Interviewer: How does a small protein cover a surface where greasy helical patches lie right beside charged side chains? That is the problem posed by this SKP1-like protein from flowering plants (Mesangiospermae).

The target sequence is: MASTSKKIMLRSSDGEAFEVEEAVAVESQTIKHMIEDDCADNEIPVPNVTSKILAKVLEYCKKHVDAAADKEKIPEDDLKVWDADFVKVDQNTLFDLILAANYLNIKSLLDLTCQTVAEMIKGKTPEEIRKTFNIKNDFTPEEEEEVRRENQWAFE

The starting minibinder, 68 residues long, is: SQRRFLRLLERDPRLSPRQAAIVRALRMKFSEDPDEPNYTPDQRDYIADSMRMIGIPSVYIEYFRRLQ

Folding the sequences together gives this model.
């Protein structure tokens, strides 16, 4: 690279290191704040995000940084097509991306992935939503009572 | 408000990641409107029934329905 851009080292939850340009890393507000606090001299751990998911997150961030840098090379309409393809993933990967985007505070990725979930529920009944997302972890009656006791003030 | 309650609920640590994401998606389905703090009755009922089907504790759903 002709320019000497600053590099940031990230470490995934499963131990893989990723070296990325600072411009890409700061697409995450969480990482941006760590850099602003001078926490970036060492590697920045990214807990609860596997190397597989972190690679996809960084791919998204880099594409959007590159698009912002040269709108004639990557026009806005082409970026929208790219985003649509980016979220063509299996359901488990989609939810892993949502979790990572939330942890890393990447609003555009969170919006894109959650909009994808919203499209999946479009036209579905509540019963169909439960089946589509294979929801199985209902609260037990005991857990429901505990939540009710903790929120008793709301029912005065 | 009901819209504000859903924003808080999606961050509740008792929700699984899937539940939280679906709450956020339900909120996105019915556009944010700063002049409309609550949902219409049809929207409210759809959201409440969806939350019930994905296992959200009934106390949250009861509270959601009561908000002004």
């Amino acid at each position: 690279m002709a320019s000497t851009s600053k590099k940031i080292m990230l470490r995934s939850s499963d131990g893989e290191a990723f070296e990325v340009e600072e411009a890409v890393a700061v697409e995450s507000q969480t990482i941006k704040h760590m850099i602003e606090d001078d926490c970036a001299d060492n590697e920045i751990p990214v807990p609860n995000v596997t190397s597989k998911i972190l690679a996809k997150v960084l791919e998204y961030c880099k594409k959007h940084v590159d698009a912002a840098a040269d709108k004639e090379k990557i026009p806005e309409d082409d970026l929208k097509v790219w985003d649509a393809d980016f979220v063509k993933v299996d359901q488990n990967t989609l939810f892993d991306l949502i979790l990572a985007a939330n942890y890393l505070n990447i609003k555009s990725l969170l919006d894109l992935t959650c909009q994808t979930v919203a499209e999946m529920i479009k036209g579905k009944t509540p019963e169909e939503i439960r089946k589509t997302f294979n929801i199985k972890n209902d609260f037990t009656p005991e857990e429901e009572e505990e939540v009710r006791r903790e929120n008793q003030w709301a029912f005065e | 408000s009901q819209r504000r309650f859903l924003r808080l609920l999606e961050r509740d640590p008792r929700l699984s990641p899937r539940q939280a994401a679906i709450v956020r998606a339900l909120r996105m389905k019915f556009s944010e409107d700063p002049d409309e703090p609550n949902y219409t009755p049809d929207q409210r009922d759809y959201i409440a029934d969806s939350m019930r089907m994905i296992g959200i504790p009934s106390v949250y759903i009861e509270y959601f329905r009561r908000l002004q």

Designer: It has to bury the nonpolar patches while leaving the charges a partner or access to water. All structures and binding effects here are computed from modelled interfaces, not measured.

The binder's helix 2 lies along target residues such as F95, C114 and I121, helix 3 sits by P126, and helix 4 meets V147, R148 and F155. Every residue we number above 68 is the target's, and the rest are the binder's. Each step makes its swaps in the template, the best design so far.

Interviewer: What does M53Y/R66F do to the starting design?

Designer: M53 in helix 3 rests against target P126, E127 and R130, while R66 in helix 4 only grazes A154 and F155. The variant is a poorer predicted binder. It has no reliable pose, so crowding by the tyrosine ring is only a guess.

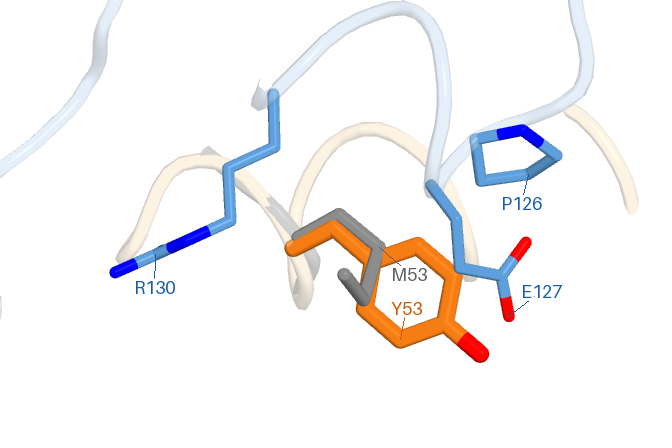
M53Y overlaid on the earlier pose near target P126, E127 and R130, with the old side chain gray, the new one orange and target residues blue. Dashes in these pictures mark polar contacts in a single prediction; the text follows the consensus of the predictions, so the two can differ.

Interviewer: And L26Y/M53R?

Designer: L26 in helix 2 touches target I121, and M53 again begins against P126, E127 and R130. This pair is predicted to be deleterious. The binder cannot be placed with confidence, which leaves no contacts to show which swap is responsible.

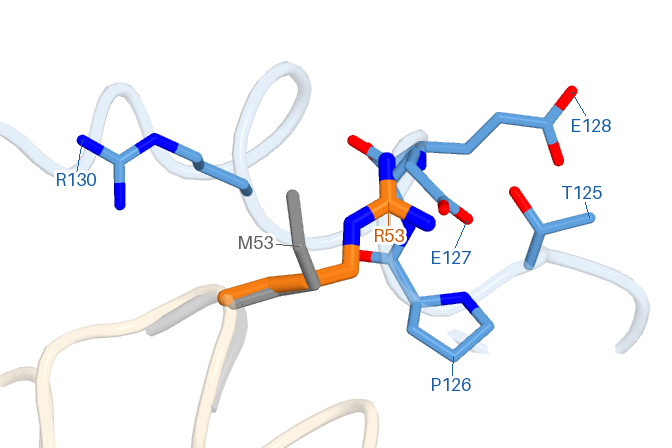
M53R overlaid on the earlier pose beside target T125, P126, E127, E128 and R130.

Interviewer: What about D12S/K29R?

Designer: D12 is a loop residue with no lasting target contact, and K29 in helix 2 just brushes I121. The result is a better predicted binder and becomes the template. S12 stays clear of the target, R29 lies against K122, and binder R14 gains a salt bridge to E146. Arginine's broad tip may offer more packing surface, although the swaps are not tested separately.

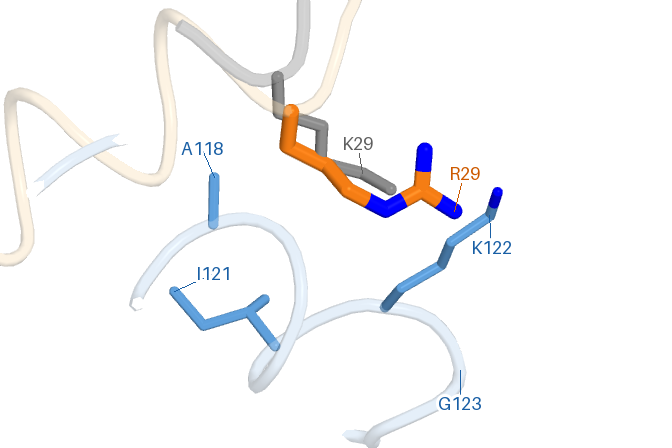
K29R beside target A118, I121, K122 and G123.

Interviewer: How does R14I/V59L compare with that template?

Designer: R14, in a loop, pairs with target E146 and E150 and touches V147. V59 in helix 4 contacts V147, R148 and F155. The variant is far less likely to bind, by the model. I14 keeps only V147, while L59 retains R148 and F155. The lost salt bridges are the likelier cause, since isoleucine offers nothing to an acidic patch.

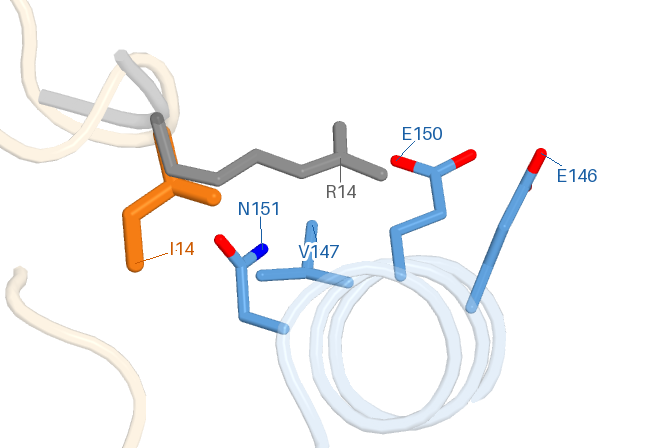
R14I near target E146, V147, E150 and N151.

Interviewer: What happens with R14Q/Y46F?

Designer: R14 holds those glutamates, and Y46 in helix 3 hydrogen-bonds to the target's K124 backbone while touching I121, T125 and P126. This is a much poorer predicted binder, with no trustworthy pose. Glutamine lacks the charge and phenylalanine lacks the hydroxyl, so either loss could matter.

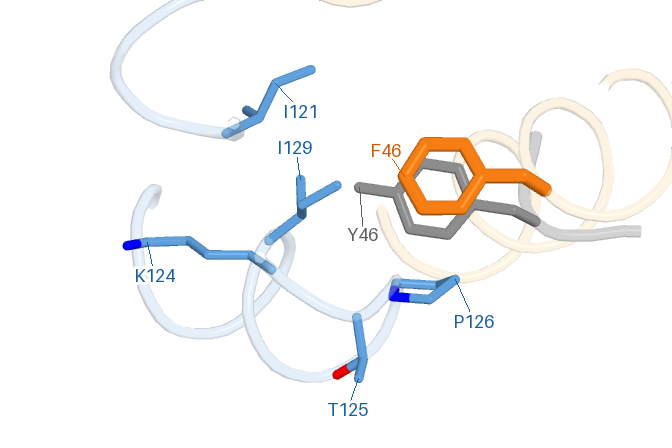
Y46F among target I121, K124, T125, P126 and I129.

Interviewer: And Q19R/M53A?

Designer: Q19 in helix 2 scarcely reaches target N137 and F139, while M53 spans P126, E127 and R130. The step is predicted to be beneficial, and both swaps enter the template. R19 hydrogen-bonds to the backbone of K136 and N137 and forms a salt bridge with D138. A53 keeps the P126 contact and the hydrogen bond from its own backbone to R130. Arginine's reach into the target loop may help, and methionine's bulk appears dispensable.

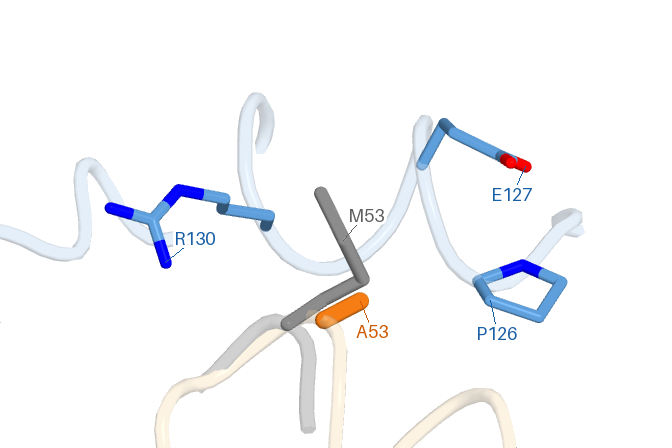
M53A next to target P126, E127 and R130.

Interviewer: Where does Y46K/Y60Q lead?

Designer: Y46 bonds to the K124 backbone and leans on P126, and Y60 in helix 4 touches V147. The model makes this variant much less likely to bind. K46 has no stable contact, Q60 still meets V147, and binder E62 loses its salt bridge to R148. A flexible lysine probably cannot replace a ring that both packs and positions a hydroxyl, though removing the ring at 60 may also cost.

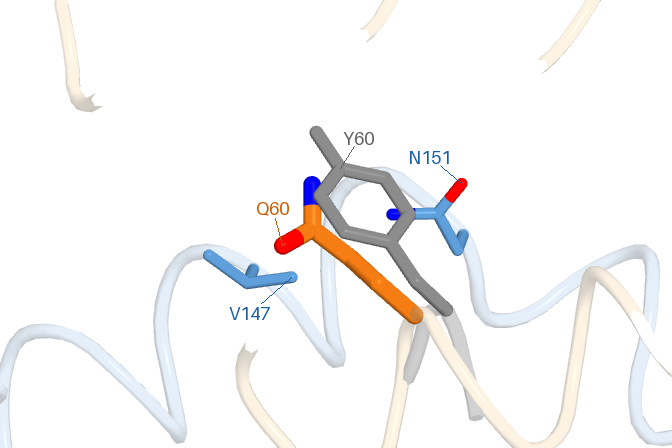
Y60Q beside target V147 and N151.

Interviewer: What of A53V/Y63T?

Designer: A53 sits on target P126, and Y63 in helix 4 on A154. Together the swaps are predicted to be strongly deleterious. V53 adds packing against R130, but T63 only skims F155. Both new residues branch close to the backbone, which helices tend to dislike, and that may compound the loss of the aromatic contact.

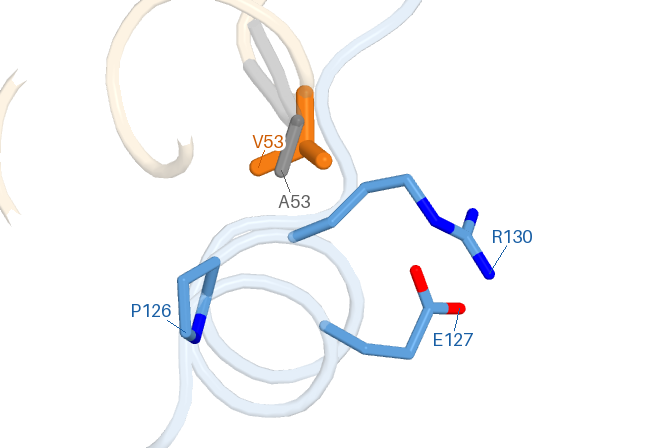
A53V beside target P126, E127 and R130.

Interviewer: How does R19L/L26D fare?

Designer: R19 engages the target loop from K136 to D138, and L26 covers I121. The design is a far poorer predicted binder. L19 touches I135 but gives up the polar bonds, and D26 remains against I121. Putting a carboxylate on that greasy side chain probably costs hydration with nothing in return.

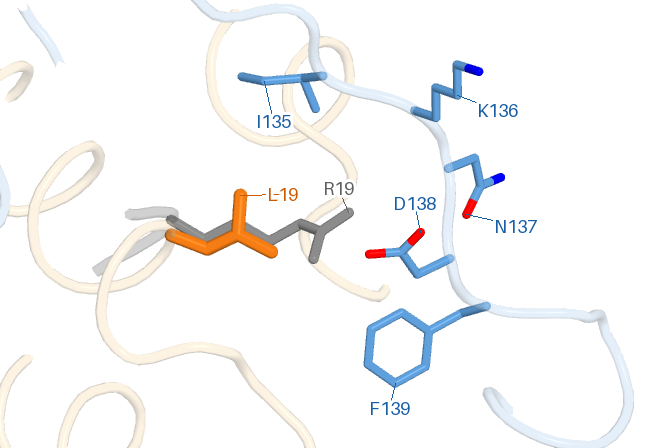
R19L along target I135, K136, N137, D138 and F139.

Interviewer: What comes of R18L/A53S/Y63W?

Designer: R18 in helix 2 hydrogen-bonds to target Q91, N92 and the F133 backbone, and touches F95 and I135. A53 rests on P126, and Y63 on A154. The combination is predicted to be roughly neutral, so the template stays. L18 keeps only F95, S53 adds a hydrogen bond to the P126 backbone, and W63 still covers A154. Each swap may be tolerated, or gains may offset losses.

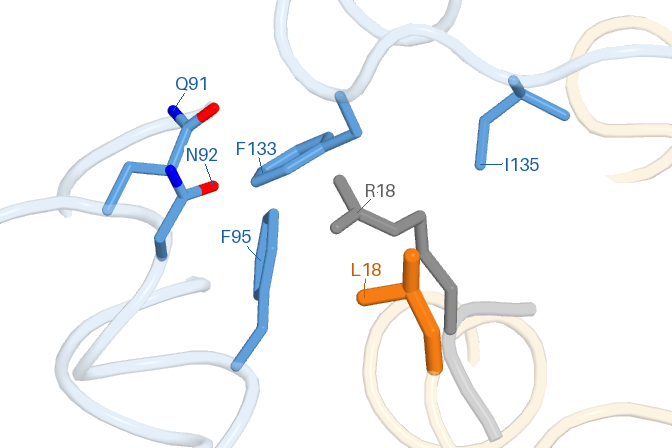
R18L among target Q91, N92, F95, F133 and I135.

Interviewer: And F5L/V59L/Y60F?

Designer: F5 in helix 1 has no consistent target partner. V59 meets V147, R148 and F155, and Y60 meets V147. This variant is more likely to bind, by the model, and becomes the template. L5, L59 and F60 all touch target F155, with L59 also on R148 and N151, and F60 on V147. Binder R4 and L8 now reach A154, and R4 hydrogen-bonds to its backbone. A nonpolar cluster around the target's C-terminus seems to outweigh the loss of the salt bridges from R19 to D138 and R24 to D111, but no single swap can take the credit.

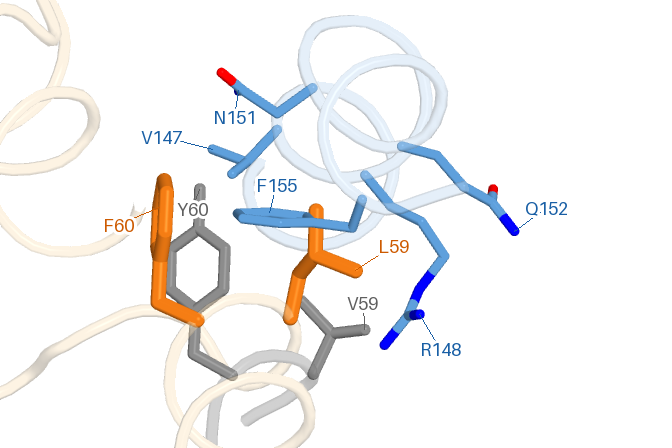
V59L/Y60F near target V147, R148, N151, Q152 and F155.

Interviewer: What does R7E/E32D do?

Designer: Neither R7 in helix 1 nor E32 in a loop holds on to the target. The pair is predicted to be highly deleterious. The new residues make no steady contact either, yet R4 and L8 lose A154. Reversing a charge might shift helix 1, but direct contacts do not explain the result.

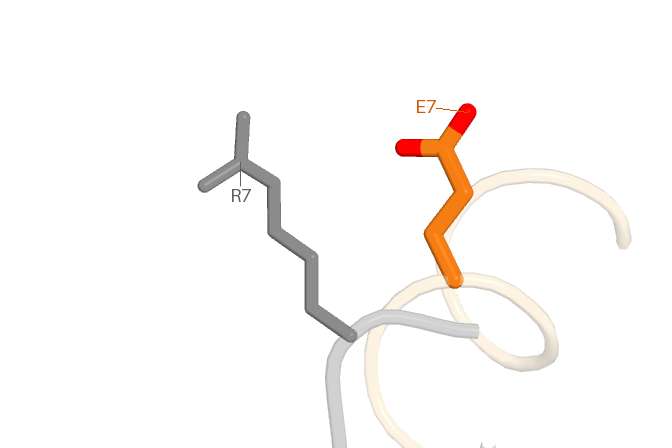
R7E with the old binder overlaid on the new pose and no target residue near enough to draw.

Interviewer: What about N38D/Y39L?

Designer: Both are loop residues without a regular target contact. The variant is a much poorer predicted binder. D38 and L39 also stay off the target, and R4 and L8 again let go of A154. The cause is unclear, though the loop may support the binder's fold.

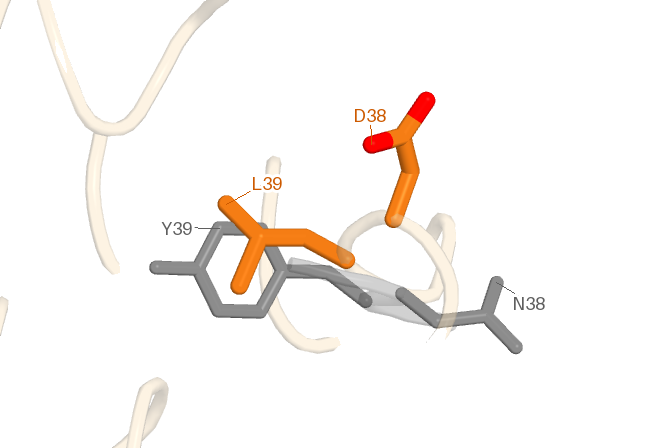
N38D/Y39L with the old binder overlaid on the new pose and no target residue within drawing range.

Interviewer: How about R7E/S50T/L59E?

Designer: R7 has no target partner, S50 in helix 3 touches P126, and L59 lies against R148, N151 and F155. By the model, this design is far less likely to bind. No dependable pose emerges. A charge at 59 could disrupt the nonpolar cluster, but R7E is also suspect, having appeared in another losing step.

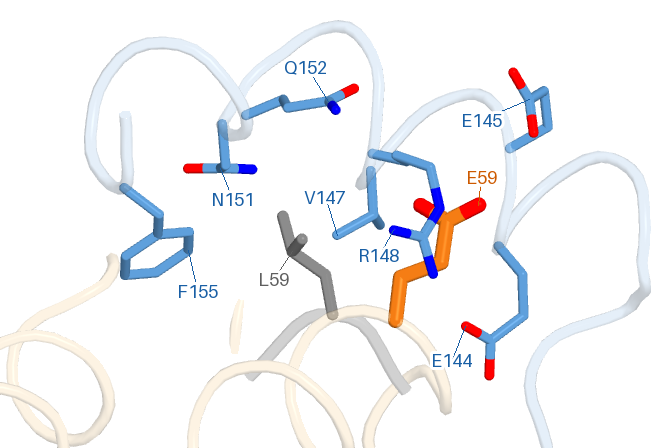
L59E overlaid on the earlier pose among target E144, E145, V147, R148, N151, Q152 and F155.

Interviewer: And L5V/F60Y?

Designer: L5 and F60 both contact target F155, and F60 also meets V147. The result is a poorer predicted binder. V5 merely grazes A154, Y60 keeps only V147, and R4 loses A154. Valine may be too short to reach F155, and tyrosine's hydroxyl may suit that nonpolar spot less well.

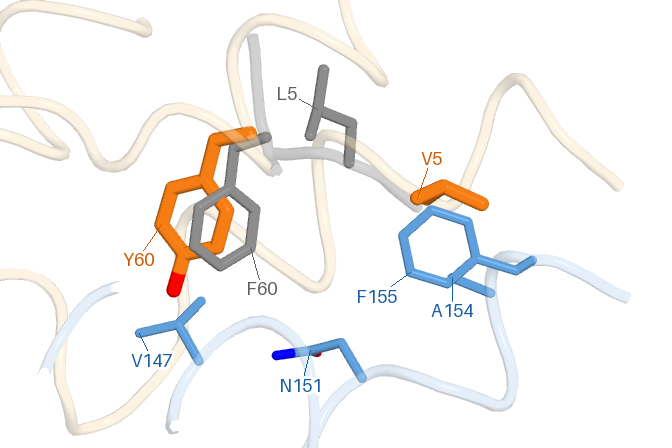
L5V/F60Y near target V147, N151, A154 and F155.

Interviewer: What follows from R19Q/L59D?

Designer: In this template R19 lies on I135 and bonds to the N137 backbone, while L59 contacts R148, N151 and F155. The step is predicted to be strongly deleterious. Q19 hardly reaches the target loop. D59 forms a salt bridge with R148 but loses leucine's packing, which suggests that a charge pair cannot make up for the contacts surrendered at these positions.

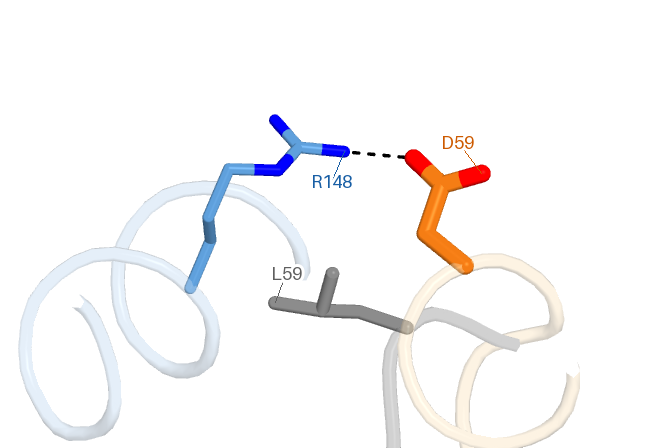
L59D beside target R148, with the old binder overlaid on the new pose.

Interviewer: How does P17I/S58W turn out?

Designer: P17 in helix 2 touches target L99. S58, at the start of helix 4, hydrogen-bonds to E144 and R148. This is a far poorer predicted binder. I17 still meets L99, whereas W58 finds no stable contact. Losing serine's hydrogen bonds is the plainest explanation, though the proline may also help shape its helix.

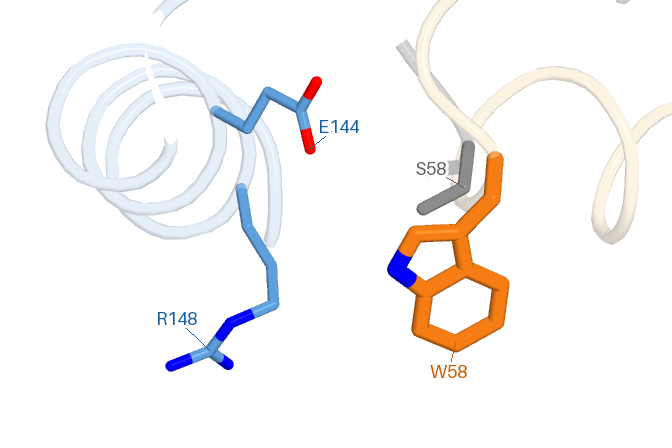
S58W next to target E144 and R148.

Interviewer: And A21S/E62G?

Designer: A21 in helix 2 nestles against target F95 and I98, and E62 in helix 4 pairs with R148. The variant is much less likely to bind, by the model. S21 keeps the same neighbors, G62 loses the salt bridge, and S58 loses its bond to R148. Glycine may also loosen the helix, while serine brings a hydroxyl to a greasy patch.

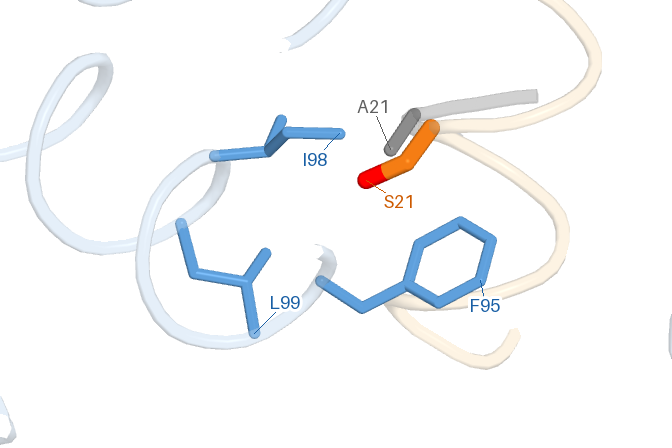
A21S against target F95, I98 and L99.

Interviewer: What happens with R19Q/R29K/L59V?

Designer: These swaps restore starting residues where R19 holds I135 and N137, R29 touches K122, and L59 meets R148, N151 and F155. The reversal is predicted to be highly deleterious. Q19 loses steady contact, K29 only brushes K122 and G123, and V59 touches V147 and R148 but not F155. The longer side chains seem to matter collectively, though their shares are unknown.

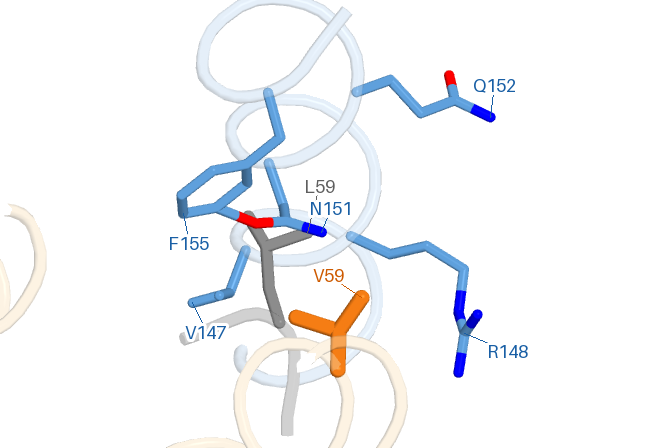
L59V among target V147, R148, N151, Q152 and F155.

Interviewer: Which design is best overall?

Designer: The one carrying F5L/D12S/Q19R/K29R/M53A/V59L/Y60F. It is a far better predicted binder than the start, and its interface is modelled with confidence.

Its sequence is: SQRRLLRLLERSPRLSPRRAAIVRALRMRFSEDPDEPNYTPDQRDYIADSMRAIGIPSLFIEYFRRLQ

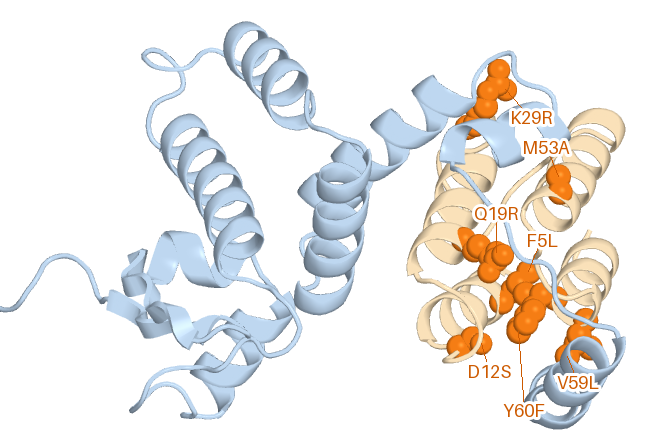
The whole final complex, with the target pale blue, the binder pale orange and side chains that differ from the start as orange spheres.

Interviewer: So what does this target want from a binder?

Designer: The predictions favor nonpolar side chains around target F155, with leucine at binder positions 5 and 59 and phenylalanine at 60. Helix 2 supplies another greasy face, including A21 against F95 and I98, and L26 against I121. Beside P126, a small residue at 53 is enough.

Around that packing they favor well-placed polar groups: R14 for target E146 and E150, R19 for the backbone near N137, R29 alongside K122, Y46 for the K124 backbone, S58 for E144, and E62 for R148.

They disfavor designs that put acids at 26 or 59, tyrosine or arginine at 53, or tryptophan at 58, and those that give up R14 or Y46. Even positions off the interface, such as 7, 32, 38 and 39, cannot be assumed free to change. Because the swaps come in groups, each preference is an inference about predicted binding.